The target was a response regulator receiver protein from Ktedonobacteraceae.

Target sequence: MWNSNLFSREEHPTTQTILVVEDNSCIGMLLVEVIHEETPYKAILVTDGKQALQLTRSLTPDLFLLDYHLPFMSGLELYDSLHAMKKFSETPALFMSANIPIRELEKRHVCFINKPFELDDMINTIEGLLSRAVVAVTV

Starting minibinder: MSEEEERRDAEFEFFMKLFKRLLEKRFKRFYERMRSNKDPEKNYDAILSFLRLVDGFLDRFREYARSQ

The predicted pose of the binder on its target:
Amino acid sequence: MWNSNLFSREEHPTTQTILVVEDNSCIGMLLVEVIHEETPYKAILVTDGKQALQLTRSLTPDLFLLDYHLPFMSGLELYDSLHAMKKFSETPALFMSANIPIRELEKRHVCFINKPFELDDMINTIEGLLSRAVVAVTV
Amino acid sequence: MSEEEERRDAEFEFFMKLFKRLLEKRFKRFYERMRSNKDPEKNYDAILSFLRLVDGFLDRFREYARSQ
Repeated sequence: MWNSNLFSREEHPTTQTILVVEDNSCIGMLLVEVIHEETPYKAILVTDGKQALQLTRSLTPDLFLLDYHLPFMSGLELYDSLHAMKKFSETPALFMSANIPIRELEKRHVCFINKPFELDDMINTIEGLLSRAVVAVTV
Repeated sequence: MSEEEERRDAEFEFFMKLFKRLLEKRFKRFYERMRSNKDPEKNYDAILSFLRLVDGFLDRFREYARSQ
């Protein structure tokens, strides 16, 4: 009794991928596990901006989950490099960090959460960002 | 407290939140398995699996402590 195109699209979802950029691999691996335990998304961890840029040559993540404090290149510099690429110009990002320069993130209209934060708030923000990306329909 | 110490404290708090969340989820799964299982051999397997998971969490904590 239903014929909504929205339901048809939801019956054929592709698994969405989150690229996690976190230099502390212990934290990064636990974060990936939480995402896998509590969401349907796939998460992939890299530990610096160079690895992130290299991986995105062959992988198209649906969301970037970025620490602001990264070795060799700040998370903000990484975001600007990714966002300048056409294929990622509309890809959402979420910054996680303590002592974030909030003005720089607000200028870019990018989401952020300050450590410490509740994990439910992080998960809800990720789901919100990925839901906006899914609504974009190509003809 | 310096900005560096505040950042380390926030990072430790985040590690512990992730650690606690995963352990709680795994314990809840283990508890439900034990509660619903009528086969003694499956109960033994569930106990062994949970003990290995706890051992793995201890290793992750050691690695985190070394990274500080």

Every structure and binding outcome here came from prediction, and none was measured.

Basically, p.Phe14Leu pushed predicted binding upward. In the binder's first helix, Phe14 had touched target Ile27, Leu31, Lys115, Phe117 and Leu119, whereas leucine settled against Lys115, Pro116 and Phe117. Binder Glu11 gained a salt bridge to target Lys115 and no longer sat near the like-charged target Asp23, so the smaller side chain may have let its neighbours seat better. This variant became the parent.

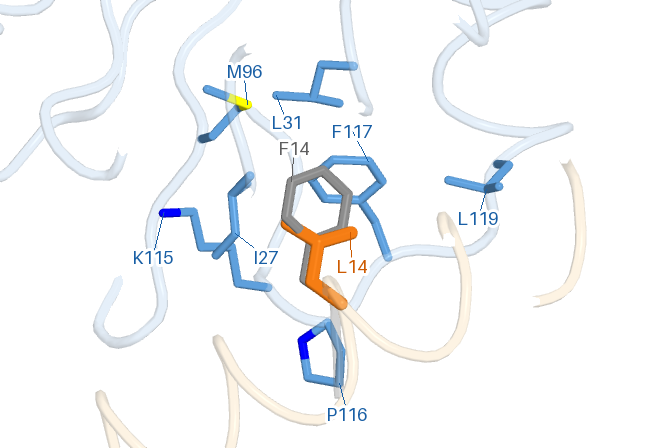
Binder p.Phe14Leu, old side chain gray and new orange, with target residues including Ile27, Lys115 and Phe117 in blue. The close-ups each come from a single predicted structure, whose polar contacts are dashed; a bond that most other predictions lack is treated as absent in the text.

Here is what p.Glu3Met + p.Leu14Val + p.Leu22Ile did to this binder: it lowered predicted affinity. Binder Met3 rested on target Asn99, which glutamate had only grazed, while positions 14 and 22 kept their partners. The contacts did not explain the loss, and the parent stayed.

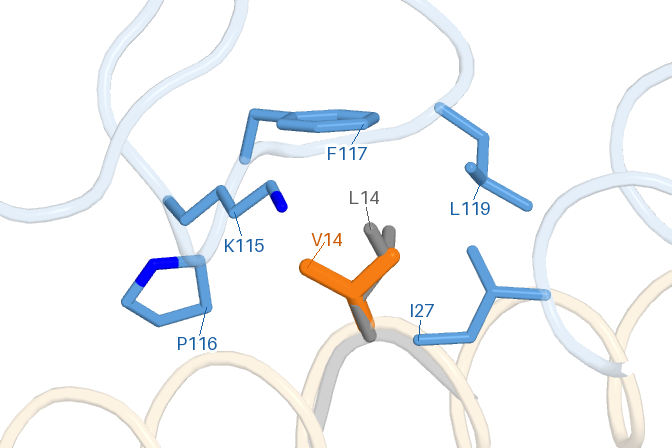
Binder p.Leu14Val beside target Lys115, Pro116 and Phe117.

For p.Leu14Phe + p.Leu22Ser + p.Arg29Tyr, the computed binding outlook was strongly negative. Besides undoing the first mutation, this variant traded binder Leu22's packing against target Leu30, Glu33 and Val34 for a hydrogen bond to Glu33. Binder positions 26 and 29 also lost their salt bridges to target Glu37. Any of these changes could have contributed.

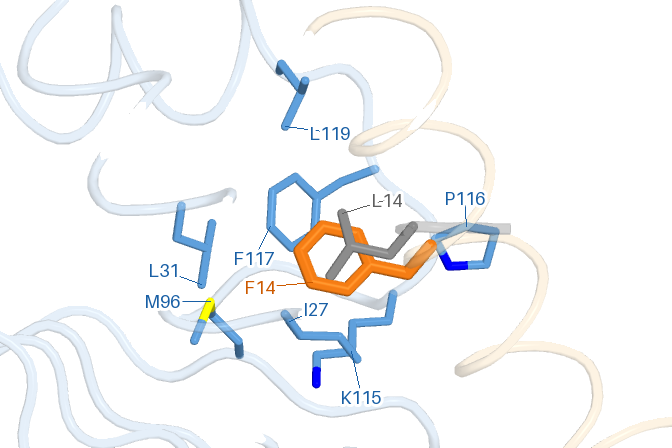
Binder p.Leu14Phe among target Ile27, Leu31, Lys115 and Phe117.

Predicted binding after p.Ala10Lys + p.Leu18Glu + p.Arg29Asp was sharply reduced, and the binder could not be placed reliably. In the parent, Leu18 lay against target Leu30, Leu31, Val34 and Leu119, and binder Arg29 paired with target Glu37. Burying one carboxylate and setting another beside an acid were both plausible costs.

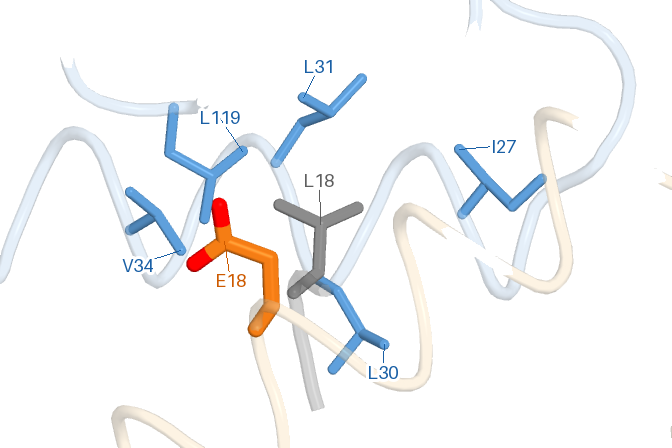
Binder p.Leu18Glu laid onto the parent's pose, near target Leu30, Leu31, Val34 and Leu119.

The binder with p.Phe19Ile + p.Arg60Met + p.Gln68Ala was a stronger predicted hit than the parent. In the second helix, Arg60's salt bridge to target Glu33 gave way to methionine packing against target Cys26, Met29 and Leu30. Binder Ile19 engaged that same leucine, which phenylalanine had only brushed, while the terminal Ala68 made no lasting contact. Wider hydrophobic coverage probably helped, although no single mutation could be credited. All three were carried into the new parent.

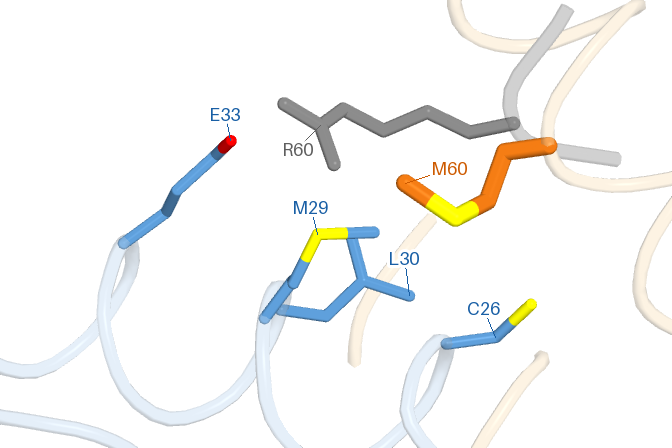
Binder p.Arg60Met beside target Cys26, Met29, Leu30 and Glu33.

The modelled outcome of p.Phe15Leu + p.Ser49Glu + p.Leu53Phe for target engagement was a loss. Binder position 15 kept target Cys26 and Ile27 but no longer reached Leu30. On the second helix, Glu49 found no stable partner, and Phe53's new contact with target Trp2 did not rescue the variant.

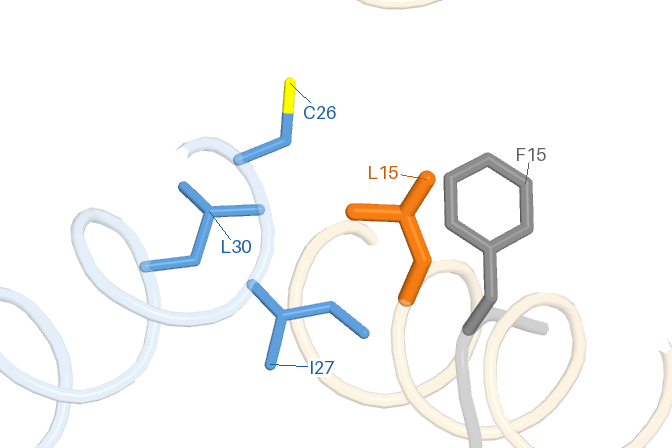
Binder p.Phe15Leu with target Cys26, Ile27 and Leu30.

In short, p.Ala10Lys + p.Phe15Leu + p.Leu53Phe pushed expected binding downward. Binder Lys10 gained a hydrogen bond to the backbone of target Ala98, but binder Leu15 again fell short of target Leu30, and Phe53 had no steady partner. Suspicion fell on the two mutations shared with the previous variant.

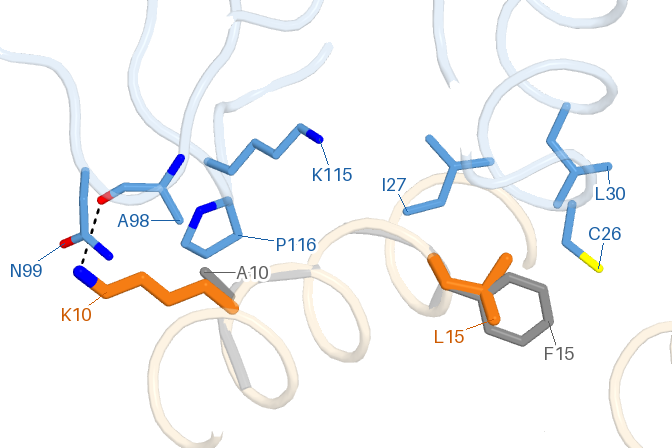
Binder p.Ala10Lys + p.Phe15Leu near target Cys26, Ile27, Leu30, Ala98 and Pro116.

What p.Arg29Lys did was leave predicted affinity about unchanged. Lysine preserved arginine's salt bridge to target Glu37, suggesting that either positive side chain could serve here. The parent kept Arg29.

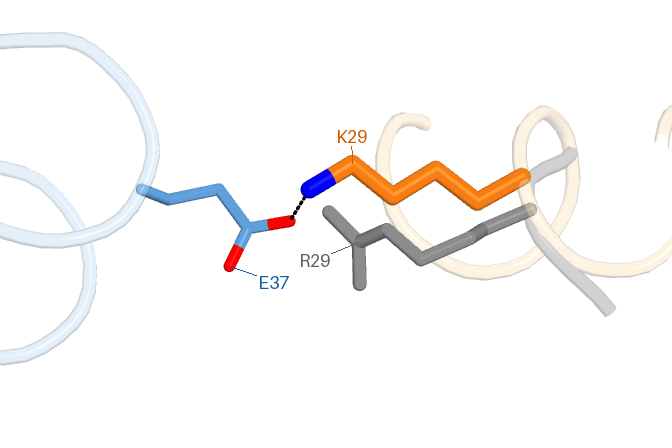
Binder p.Arg29Lys opposite target Glu37.

With p.Ala10Val + p.Leu18Glu + p.Tyr64Lys, the predicted binding outlook was far poorer, and no dependable pose emerged. An acid again replaced binder Leu18 at a hydrophobic patch, while lysine replaced the ring that had covered target Cys26 and Ile27. Both new charges seemed ill suited to these surfaces, though their effects could not be separated from the valine's.

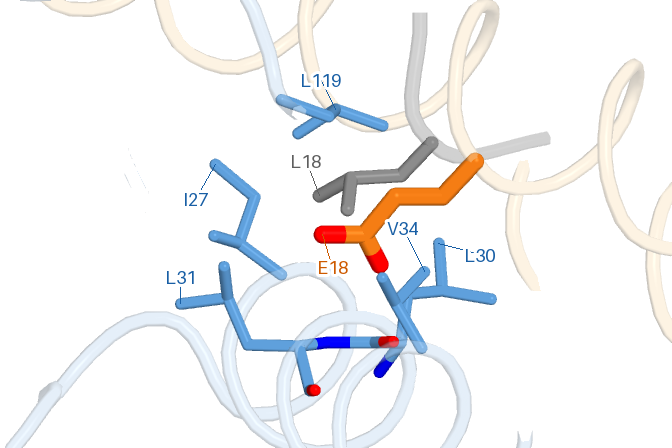
Binder p.Leu18Glu superimposed on the parent's pose, with target Ile27, Leu30, Leu31, Val34 and Leu119.

Computed binding after p.Phe15Leu alone was reduced. Leucine lost phenylalanine's contact with target Leu30, and binder Glu63 and Tyr64 lost target Cys26 and Ile27, respectively. The ring apparently both spanned this patch and helped seat the second helix. Its removal could account for the two earlier setbacks containing this mutation.

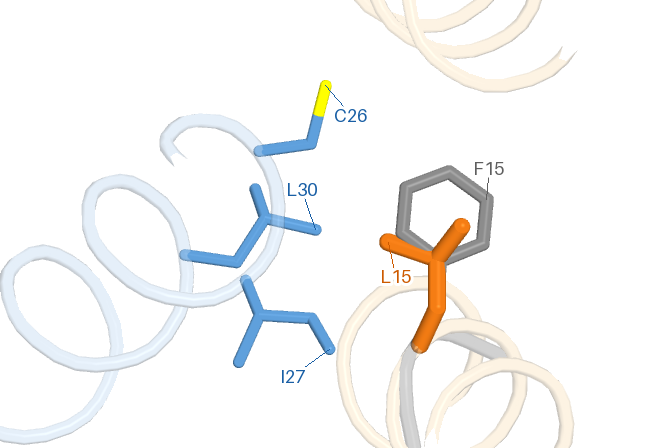
Binder p.Phe15Leu facing target Cys26, Ile27 and Leu30.

The binder carrying p.Glu6Arg + p.Phe15Asp + p.Leu22Phe was a much weaker predicted hit than the parent, with no trustworthy placement. Binder Glu6 had only skimmed target Asn99, whereas Phe15 and Leu22 had both leaned on target Leu30. Charge at position 15 and extra bulk at 22 were therefore the likelier problems.

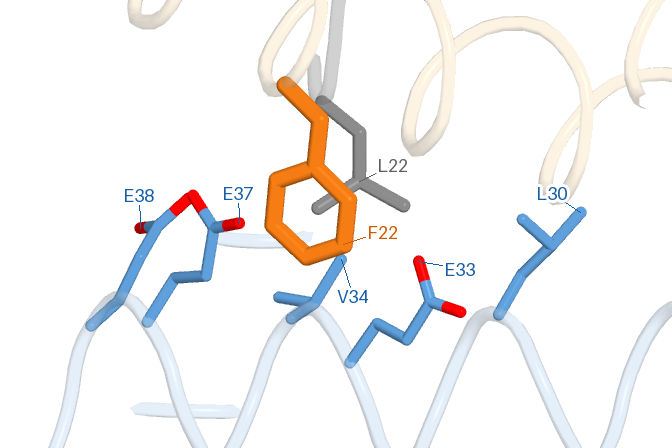
Binder p.Leu22Phe laid onto the parent's pose, near target Leu30, Glu33, Val34 and Glu37.

The predicted outcome of p.Ala10Lys for target engagement was essentially no change. Alanine had touched target Lys115; lysine instead lay against target Ala98 and Pro116 and hydrogen-bonded to the Ala98 backbone. Polar groups give up water to form such bonds, which may explain the lack of gain. The mutation was not kept.

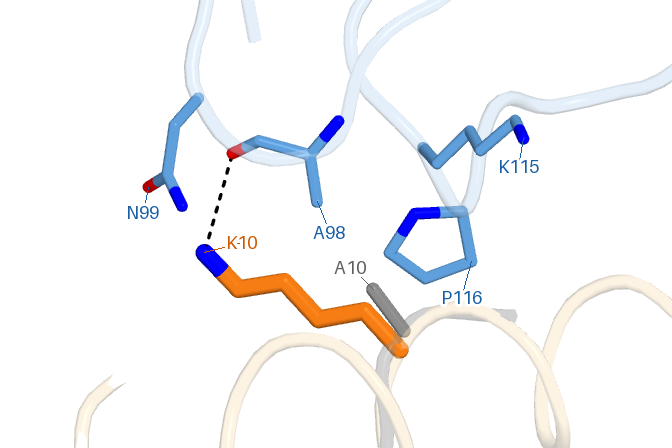
Binder p.Ala10Lys among target Ala98, Asn99, Lys115 and Pro116.

Basically, p.Ala10Phe + p.Leu18Phe + p.Tyr64Met drove modelled binding steeply downward. The pose was too uncertain to assign new contacts. Rings may have crowded the sites that binder Ala10 and Leu18 had occupied, and methionine may have replaced tyrosine poorly over target Cys26 and Ile27.

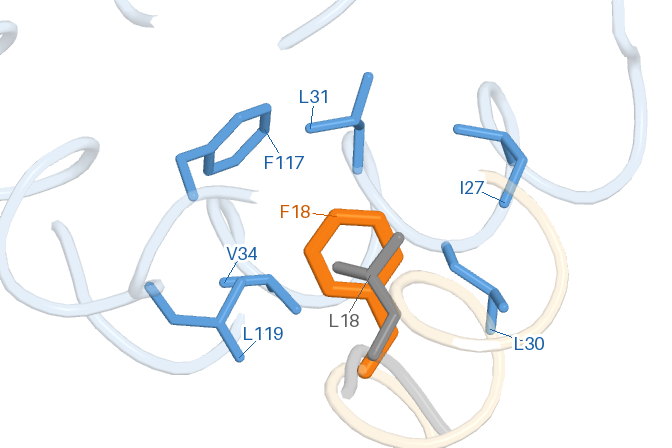
Binder p.Leu18Phe with target Leu30, Leu31, Val34, Phe117 and Leu119.

Here is what p.Leu18Val did: it lowered computed affinity. Valine retained target Leu30 and Leu119 but lost Leu31 and Val34. Hydrophobic character alone seemed insufficient, since the shorter, beta-branched side chain lacked leucine's reach.

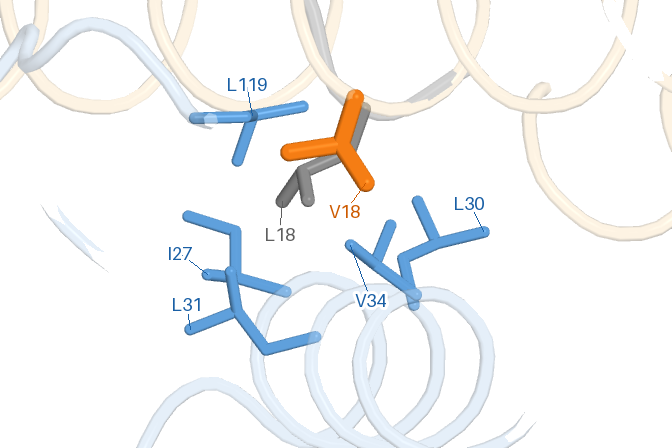
Binder p.Leu18Val beside target Leu30, Leu31, Val34 and Leu119.

For p.Lys20Glu, the predicted binding outlook was neutral. Neither side chain made a lasting contact with the target, which probably explained why a charge reversal was tolerated on the first helix. The parent kept Lys20.

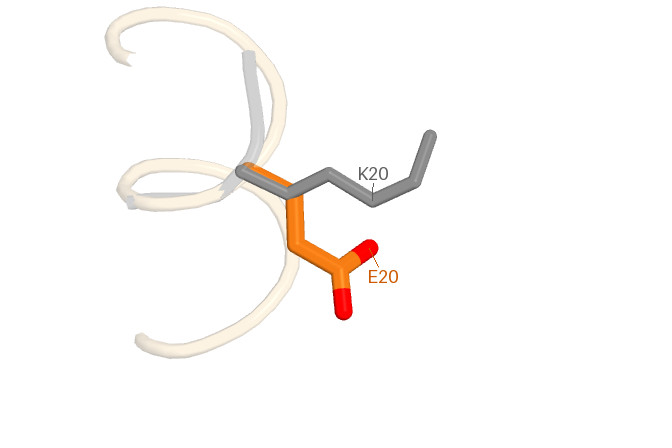
Binder p.Lys20Glu, with no target residue near enough to draw.

Expected binding after p.Leu22Phe + p.Arg26Lys + p.Tyr64Leu was greatly reduced. Binder position 22 lost target Val34 and Glu37, and binder Leu18 also lost Val34. Binder Lys26 kept the salt bridge to target Glu37 but not to Glu33, while Leu64 merely grazed target Asn24 and Cys26. Both helices thus appeared to loosen, with no single cause isolated.

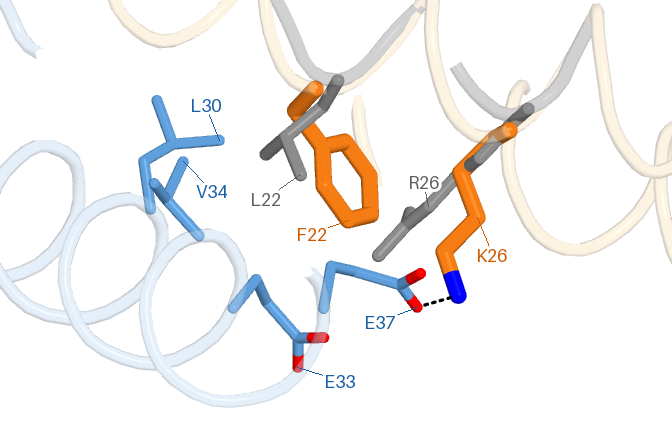
Binder p.Leu22Phe + p.Arg26Lys opposite target Leu30, Glu33, Val34 and Glu37.

The binder with p.Arg7Ser + p.Ala10Leu + p.Tyr64Arg was a far weaker modelled hit than the parent. Serine gave up most of Arg7's packing against target His69 and Ala98, position 10 shifted from target Lys115 to Pro116, and binder Arg64 held no stable contact. Every variant replacing Tyr64 had fared badly, but always alongside other mutations, so its importance remained an inference.

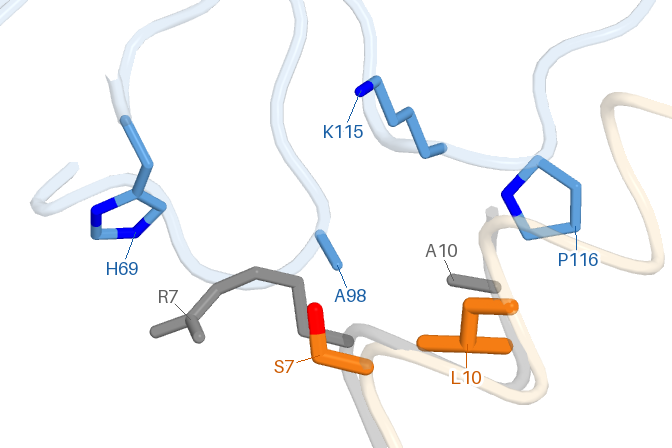
Binder p.Arg7Ser + p.Ala10Leu near target His69, Ala98, Lys115 and Pro116.

The computed outcome of p.Leu14Ser for target engagement was a large loss. Serine scarcely reached target Lys115, Pro116 and Phe117, against which leucine had rested. With phenylalanine also inferior, this target loop seemed to prefer a medium-sized hydrophobic partner.

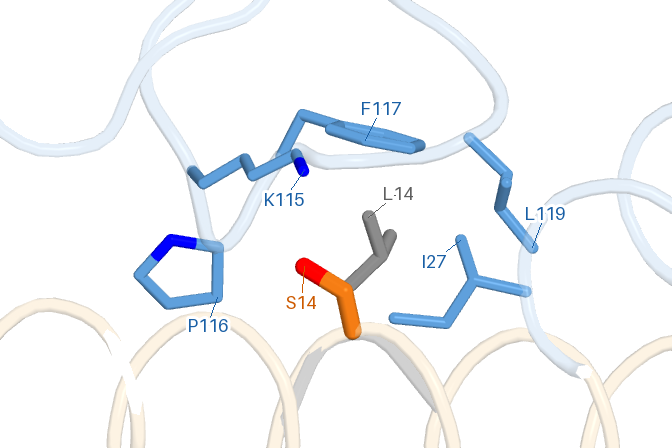
Binder p.Leu14Ser beside target Lys115, Pro116 and Phe117.

Put simply, p.Leu18Ala pushed predicted binding downward. Alanine kept only target Leu30, giving up Leu31, Val34 and Leu119. Like valine, it probably left this hydrophobic site underfilled, and the parent stayed.

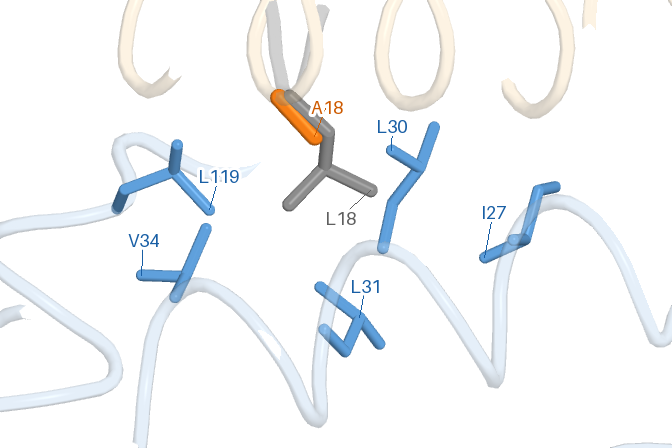
Binder p.Leu18Ala among target Leu30, Leu31, Val34 and Leu119.

The best design overall carried p.Phe14Leu + p.Phe19Ile + p.Arg60Met + p.Gln68Ala. It had a confidently modelled interface and was predicted to bind far better than the start.

Final sequence: MSEEEERRDAEFELFMKLIKRLLEKRFKRFYERMRSNKDPEKNYDAILSFLRLVDGFLDMFREYARSA

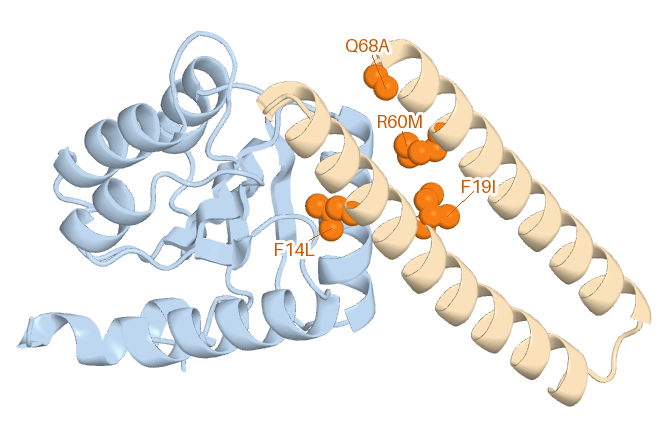
The whole final complex, target pale blue and binder pale orange, with the mutated side chains as orange spheres.

The predictions favored closely fitted hydrophobic side chains over the target helix from Cys26 to Val34 and the neighbouring stretch from Lys115 to Leu119. Single mutations supported leucine at binder positions 14 and 18 and phenylalanine at 15. Combined mutations pointed, less directly, to binder Ile19, Leu22, Met60 and Tyr64. Around this core, the favored model paired binder Glu11 with target Lys115, and binder Lys17, Arg21, Arg26 and Arg29 with the target's acidic rim; lysine served about equally at 29. The predictions argued against shrinking positions 14, 15 or 18 or restoring the ring at 14 and, more tentatively, against placing charges in the core, adding rings at 18 or 22, or removing the tyrosine at 64.